Engineer: The target is a bacterial 3-hydroxyacyl-[acyl-carrier-protein] dehydratase, an enzyme of fatty acid synthesis. The site spans several strands, neighboring loops and a helix near the N terminus, and the binder is an antibody Fv.

Target sequence: MITLDIKQIKEIIPQRDPMLFVDEIIVEEPGKRVVGIKYITIKESFFQGHFPGEPIMPGTLIIEAMAQASTFLFYEPEKKFQKLNFYLGIVKDARFLSPVVPECTLKITAEALRLTEESAYVKAKAAIEDKKVCEAELVFVRRKG

Starting Fv: VH: QVQLQHSGGGLEQPGGSLRISCAASGFTVSAHNMSWVRQAPGKGLQWVSTIRGFSGSTHYADSVRGRFTVSRDTSKNMVYLQMNSLRVEDTALYYCVKNLGTSLFWGQGTLVTVSS VL: DIQMTQSPATLSVSPGETVTLSCRASQSVDKYVAWYRHKAGQAPMILVSGYGGRASGAPARFSGSGYGTEFTLTITSLQSEDFAVYYCLQNYDSLWTFGQGTKVEVK

The two are predicted to dock like this:
Amino acid sequence: MITLDIKQIKEIIPQRDPMLFVDEIIVEEPGKRVVGIKYITIKESFFQGHFPGEPIMPGTLIIEAMAQASTFLFYEPEKKFQKLNFYLGIVKDARFLSPVVPECTLKITAEALRLTEESAYVKAKAAIEDKKVCEAELVFVRRKG
Amino acid sequence: QVQLQHSGGGLEQPGGSLRISCAASGFTVSAHNMSWVRQAPGKGLQWVSTIRGFSGSTHYADSVRGRFTVSRDTSKNMVYLQMNSLRVEDTALYYCVKNLGTSLFWGQGTLVTVSS
Amino acid sequence: DIQMTQSPATLSVSPGETVTLSCRASQSVDKYVAWYRHKAGQAPMILVSGYGGRASGAPARFSGSGYGTEFTLTITSLQSEDFAVYYCLQNYDSLWTFGQGTKVEVK
Repeated sequence: MITLDIKQIKEIIPQRDPMLFVDEIIVEEPGKRVVGIKYITIKESFFQGHFPGEPIMPGTLIIEAMAQASTFLFYEPEKKFQKLNFYLGIVKDARFLSPVVPECTLKITAEALRLTEESAYVKAKAAIEDKKVCEAELVFVRRKG
Repeated sequence: QVQLQHSGGGLEQPGGSLRISCAASGFTVSAHNMSWVRQAPGKGLQWVSTIRGFSGSTHYADSVRGRFTVSRDTSKNMVYLQMNSLRVEDTALYYCVKNLGTSLFWGQGTLVTVSS
Repeated sequence: DIQMTQSPATLSVSPGETVTLSCRASQSVDKYVAWYRHKAGQAPMILVSGYGGRASGAPARFSGSGYGTEFTLTITSLQSEDFAVYYCLQNYDSLWTFGQGTKVEVK
């Protein structure tokens, strides 16, 4: 089990604020299962417009958070330096089960159904206090340099 | 509503041991990062340790590494700091905090005094 | 270790004045800085979090700015409860550090 802080995450993935949606990563089982943590505060830029006076995290951004966390299924513990740069190619069977409002901790779990060097098929879910708020299947394709 | 109730502070001799505790209500301790922060008399705030919520991994300031152990009991919703090999410089008001990024929710603190 | 250096160490001012406190990180910590007000006998109170925005529940007279290595806290129209010690905190990595504090006291 490997824990990555935001400094280490930024060394590995290219996303940056305001589109960086993981604060911590736990690689529970390399290539098989990862957990991502996102702290949802009123300070998130998307709450300015979604919705004025009633902050609710957009479902599409929950999917983006799940996607960013899922790329760490490609993390290789033995490498000193690595970059994980992927396109989200398919979102499949997405379900939005409860609204996500500040202030909360969003826990993302991602399990590889299939993983190759170039792509992954992933079952992902997001939860708050163990209550599922979103689930989807995701397909990633590695970006070429 | 989030509450953090401290217990276990007191007086110890140098080289002694003490465990301080933090009872949490309004949230589940295993779902959040929990930290200890201390303030020695006449000094500033000093981070002591963190236990990560989901992984349970622990981190320590250099000044306490090897002497202090942070732990939790998720069935009782408690966080603990076991302090061994106490030194006079460990004398401080110890705060238990719940983390939400850089936003910390603080308890009232418990005083630990280490003196001969 | 990431060091956080606050200035000034002490600031003597009158009620109603506007003050600016500074915090400098030894390396980039991006947005991962928060400011706390600490009055004797009370737990610290968060004022500014993240990109220098005012924290929920903090009085409107507090504002923050900064990214990377340089951060400021501005207090407009100082009130009696604002004579206290102020700390910046980074948690960009797993080894948190507070600044040494700035004491704001009555002139």

How do they meet?

Analyst: Every structure and outcome here is a model's prediction rather than a measurement. Numbering is sequential along each chain, with binder residues marked VH or VL and target residues unmarked.

VH covers the strands: VH R52 forms a salt bridge with E24, VH N33 hydrogen-bonds to E24 and Y39, and VH F54 lies against I37, T105 and K107. VL takes the helix and nearby loops, with VL Y32 and VL Y92 against I6, VL D30 paired with K10, and VL K31 with D17. Each trial is compared with the incumbent, the best design so far.

Engineer: What does VH T28S + A31R do in CDR-H1?

Analyst: The modelled interface improves, and both substitutions carry forward. VH A31 only grazed T105 and E129, whereas arginine reaches a salt bridge with D130. Position 28 gives up its hydrogen bond to E129. Elsewhere, VH S55 gains a hydrogen bond to T3, while VH N33 loses Y39 and VH L100 loses T41 and E103. A positive charge plausibly suits this acidic loop, though neither substitution is tested alone.

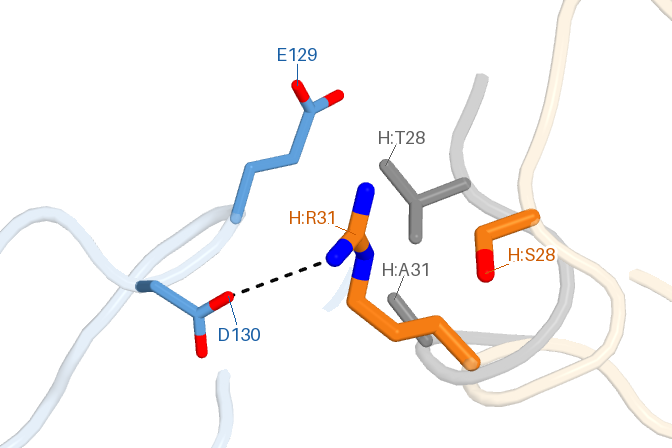
VH T28S + A31R near E129 and D130, with old side chains gray, new ones orange and target residues blue. The close-ups each come from a single predicted structure, whose polar contacts are dashed; a bond that most other predictions lack is treated as absent in the text.

Engineer: And VH R52Q + VL G53W, in CDR-H2 and CDR-L2?

Analyst: Predicted affinity is far lower, and the Fv has no reliable placement. Glutamine lacks the charge that VH R52 offered E24, while tryptophan adds great bulk where glycine just brushed K43. Either could be responsible.

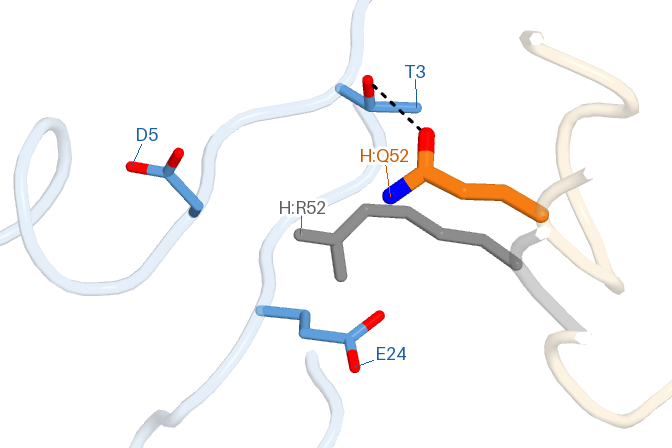
VH R52Q with target T3, D5 and E24.

Engineer: What about VH N33Y?

Analyst: The modelled interface deteriorates sharply. The small amide hydrogen-bonded to E24; with tyrosine, no dependable binding arrangement emerges. The ring is probably too large for this polar spot.

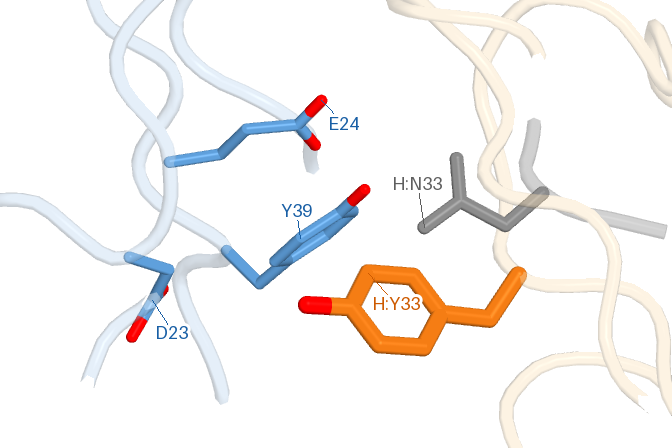
VH N33Y with target D23, E24 and Y39.

Engineer: How does VL G53N fare?

Analyst: It is expected to be a weaker binder. Asparagine rests against K43 more fully than glycine did, and VL Y51 engages D17. However, VL Y51 loses a backbone hydrogen bond with T41, and VL Y32 loses its bond to D23. A neutral contact with lysine apparently does not repay that rearrangement.

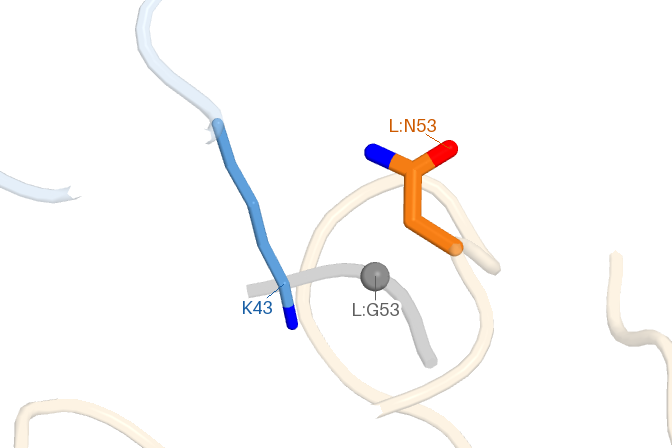
VL G53N beside target K43, with the old binder laid onto the new pose.

Engineer: Take VH F54Y + S55F + T102R, across CDR-H2 and CDR-H3.

Analyst: Predicted affinity drops a long way. Before, VH F54 covered I37, T105 and K107, VH S55 sat between T3 and I26, and VH T102 touched E103. All three side chains grow, so crowding is plausible, but the variant's position is too uncertain to locate the problem.

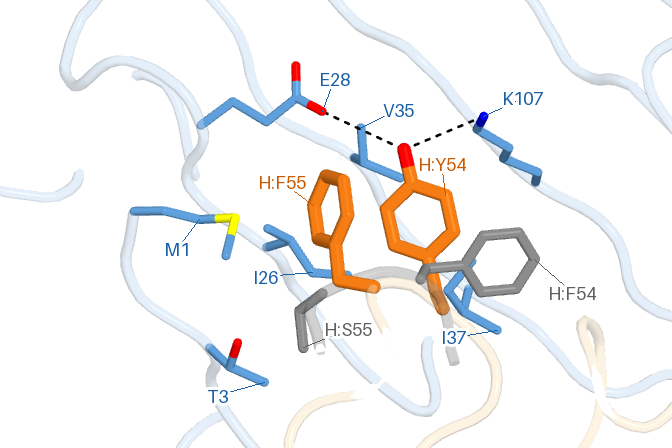
VH F54Y + S55F amid target residues including T3, I26, I37 and K107.

Engineer: What happens with VL D30I + Y32T in CDR-L1?

Analyst: This is expected to be a much weaker binder, with no settled orientation. Isoleucine cannot keep aspartate's salt bridge to K10, and threonine lacks the ring that reached I6 and the distant hydroxyl that bonded to D23. Removing the negative charge near D17 does not appear to compensate.

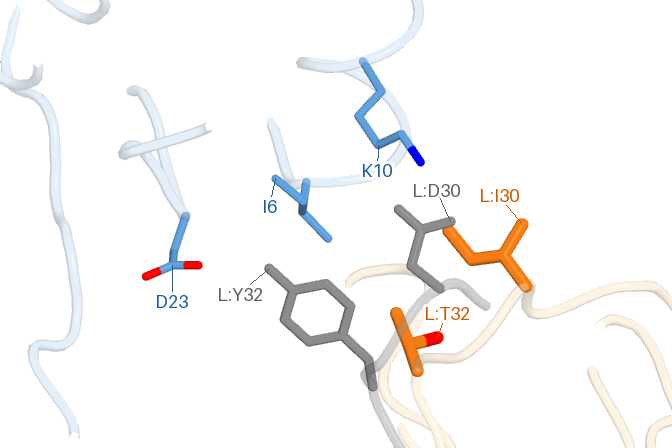
VL D30I + Y32T near target I6, K10 and D23, with the variant laid onto the earlier pose.

Engineer: And VH R52H?

Analyst: Predicted affinity is lower. Histidine keeps the contact with T3 but loses the salt bridge to E24. Since this substitution stands alone, it suggests that arginine's reach and charge matter here.

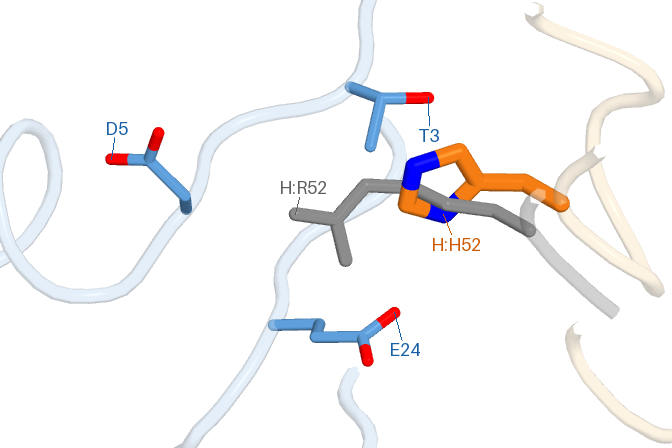
VH R52H with target T3, D5 and E24.

Engineer: What comes of VH F54Y + S55V + T102L?

Analyst: The modelled interface deteriorates greatly, and no trustworthy complex forms. Valine cannot make serine's side-chain hydrogen bond to T3, tyrosine brings a hydroxyl toward the patch around I37, and leucine puts a nonpolar group beside E103. Their separate costs are unknown.

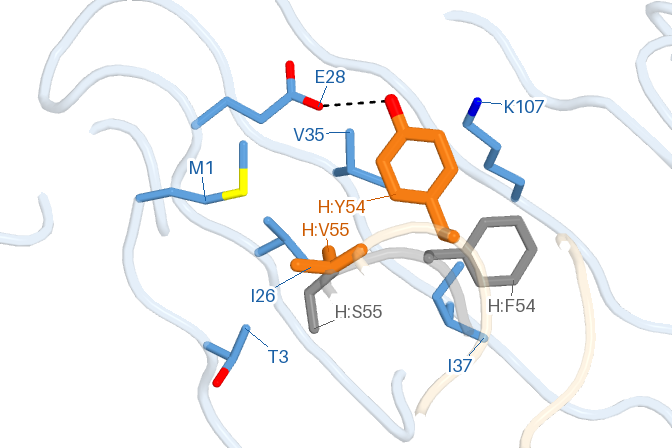
VH F54Y + S55V amid target residues including T3, I26, I37 and K107.

Engineer: Next is VH F54H + VH G101A + VL Y32N.

Analyst: A far weaker binder is expected. The rings that covered I37 and I6 give way to smaller, more polar side chains, and alanine adds a methyl where glycine skimmed Y39. Lost hydrophobic contact is a reasonable guess, but the docking is too uncertain to show it.

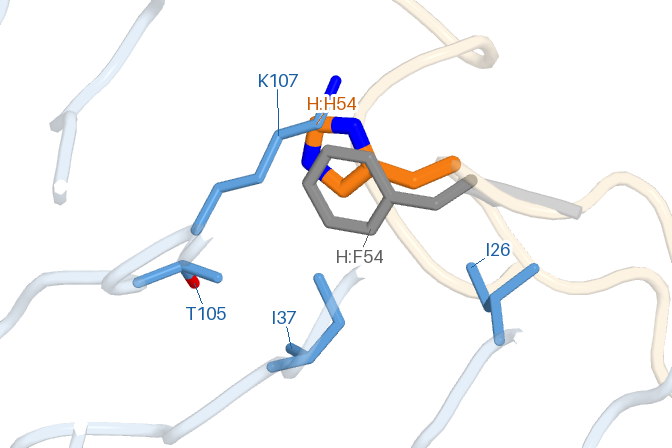
VH F54H near target I26, I37, T105 and K107, with the variant laid onto the earlier pose.

Engineer: How about VH R52Y + VH L100F + VL Y32R?

Analyst: Predicted affinity is much lower. Where VH L100 touched only Y39, phenylalanine also reaches I40, T41, E103 and C104. VL R32 stays against I6 and turns the hydrogen bond with D23 into a salt bridge. But VH Y52 merely leans on T3 and E24 without a charge pair, and VL S94 loses a hydrogen bond to D5. Losing the E24 salt bridge may contribute, as with histidine; more contact need not mean a better interface.

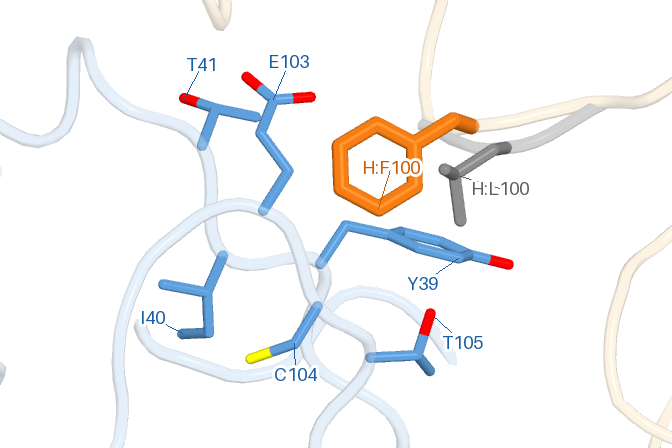
VH L100F with target Y39, I40, T41, E103, C104 and T105.

Engineer: What does VL G53D give?

Analyst: Predicted affinity is higher, making this the incumbent. Like asparagine, aspartate lies against K43, with the same losses at D23 and T41 and a hydrogen bond from VL Y51 to D17. VL Q27 also bonds to K7, and VL K31 no longer sits close to the like-charged K38. Aspartate and asparagine are nearly the same shape, so negative charge near K43 is the likely advantage, although no salt bridge is modelled.

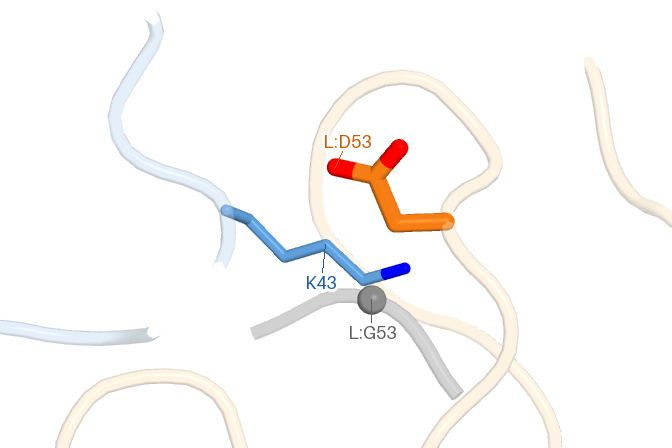
VL G53D beside target K43.

Engineer: And VH S57A + N99Q + L100R?

Analyst: The modelled interface improves, and all three are kept. VH L100 had no lasting contact in the incumbent. Arginine lies along Y39, hydrogen-bonds to the backbone of I40 and C104, and forms a salt bridge with E103. Position 57 loses a hydrogen bond to T3, and position 99 stays clear of the target. Arginine is the probable contributor, since it can satisfy both backbone carbonyls and an acid, but it is not isolated.

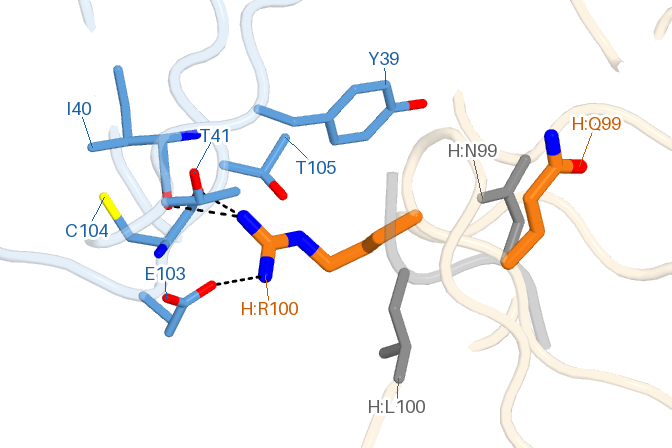
VH N99Q + L100R with target Y39, I40, T41, E103, C104 and T105.

Engineer: What of VL D30Y + Y32M + Y92M, in CDR-L1 and CDR-L3?

Analyst: Predicted affinity falls steeply, with no convincing fit to the target. The K10 salt bridge goes, along with both rings against I6. VL Y92 also lay against K7 and K10, its backbone bonded to that of K7. Flexible methionines may be poor replacements for flat rings on this helix, though the lost charge could matter as much.

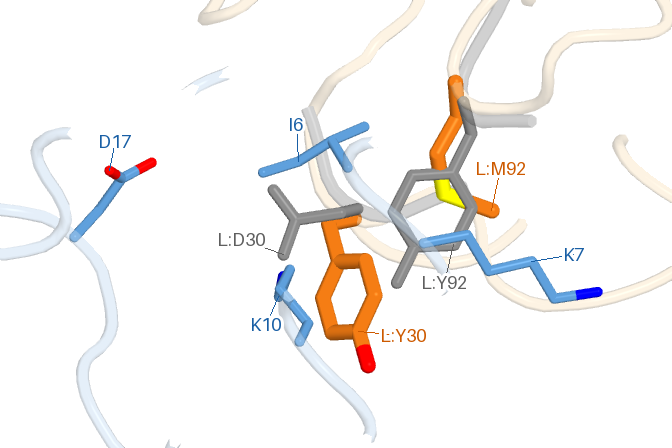
VL D30Y + Y92M near target I6, K7, K10 and D17, with the variant laid onto the earlier pose.

Engineer: Consider VH S103D + VL V33L + VL Y51K.

Analyst: Predicted affinity is about unchanged, so the incumbent stays. VH 103 and VL 33 have no persistent target contact before or after. Lysine drops the hydrogen bond that VL Y51 made to D17 without pairing with it, and VH R100 loses contact with Y39. Those losses seem affordable, or are offset in ways the contacts do not show.

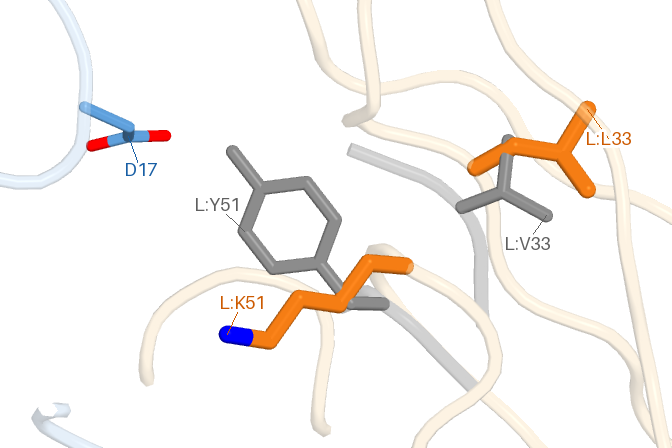
VL V33L + Y51K with target D17.

Engineer: And VL Y32P + Y51P?

Analyst: The modelled interface deteriorates severely, leaving the Fv's position in doubt. The tyrosines contacted I6 and D17, respectively. Proline removes those side chains and restricts the backbone, which may distort both loops.

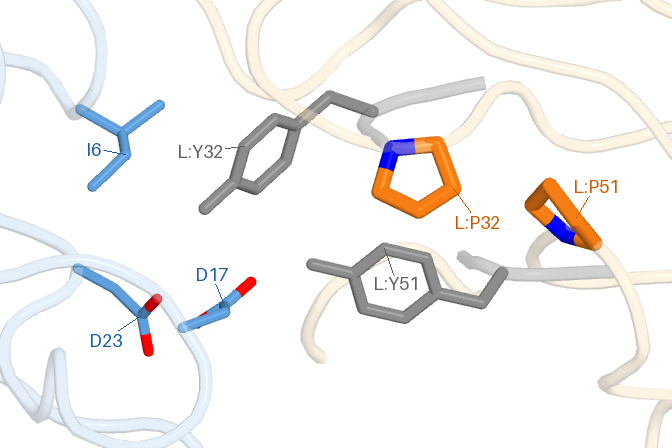
VL Y32P + Y51P near target I6, D17 and D23, with the variant laid onto the earlier pose.

Engineer: What about VH H32N + VL V33L + VL Y51K?

Analyst: This is expected to be a stronger binder and becomes the incumbent. VH H32 no longer held a target contact, none of the new side chains makes one, and the VL Y51 bond to D17 disappears again. The same VL pair was neutral alongside VH S103D, so the difference lies in adding VH H32N, omitting VH S103D, or both. The contacts do not explain the gain.

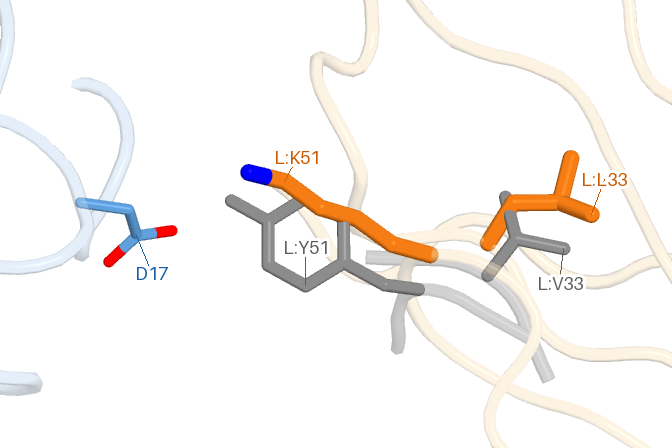
VL V33L + Y51K with target D17.

Engineer: How does VH S55F do by itself?

Analyst: Predicted affinity is far lower. Phenylalanine keeps I26 and reaches M1, E28 and V35, but gives up serine's hydrogen bond to T3. The position seems to suit a small polar residue, and this substitution could by itself account for the earlier decline with VH F54Y + S55F + T102R.

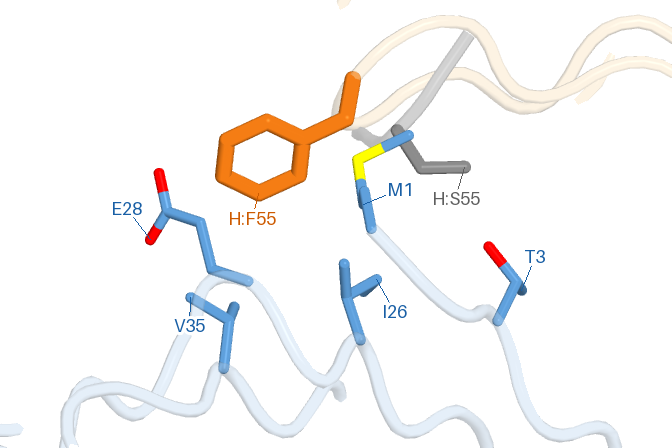
VH S55F with target M1, T3, I26, E28 and V35.

Engineer: Which design is best overall?

Analyst: The one carrying VH T28S + A31R + H32N + S57A + N99Q + L100R and VL V33L + Y51K + G53D. Its predicted affinity is far higher than the start's, and its interface is modelled with confidence.

Its sequence is: VH: QVQLQHSGGGLEQPGGSLRISCAASGFSVSRNNMSWVRQAPGKGLQWVSTIRGFSGATHYADSVRGRFTVSRDTSKNMVYLQMNSLRVEDTALYYCVKQRGTSLFWGQGTLVTVSS VL: DIQMTQSPATLSVSPGETVTLSCRASQSVDKYLAWYRHKAGQAPMILVSGKGDRASGAPARFSGSGYGTEFTLTITSLQSEDFAVYYCLQNYDSLWTFGQGTKVEVK

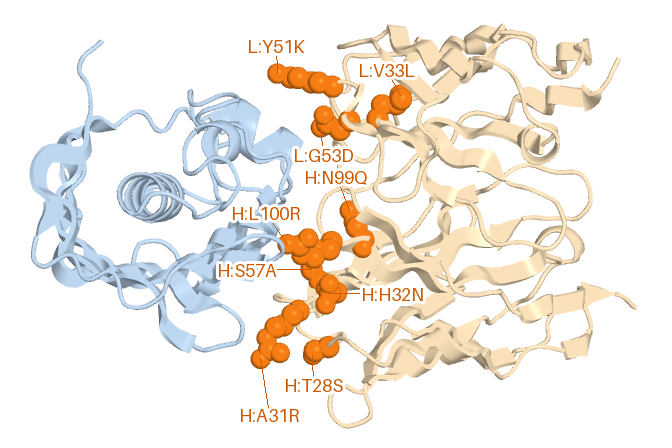
The whole final complex, with the target pale blue, the binder pale orange and side chains that differ from the start as orange spheres.

Engineer: So what does this target want from a binder?

Analyst: The predictions favor matched charges around a few aromatic contacts. On VH, that means arginines at 31, 52 and 100, facing D130, E24 and E103, with VH R100 also bonding to the target's backbone. Small polar residues suit VH 33 and VH 55, where they hydrogen-bond to E24 and T3. On VL, aspartates at 30 and 53 face K10 and K43, VL K31 pairs with D17, and VL S94 bonds to D5.

They also favor keeping VH F54 against I37, and VL Y32 and VL Y92 against I6, though those rings were only ever replaced in combination. They argue against bulky rings at VH 33 or VH 55, a neutral amide at VL 53, prolines together at VL 32 and VL 51, and giving up the E24 salt bridge.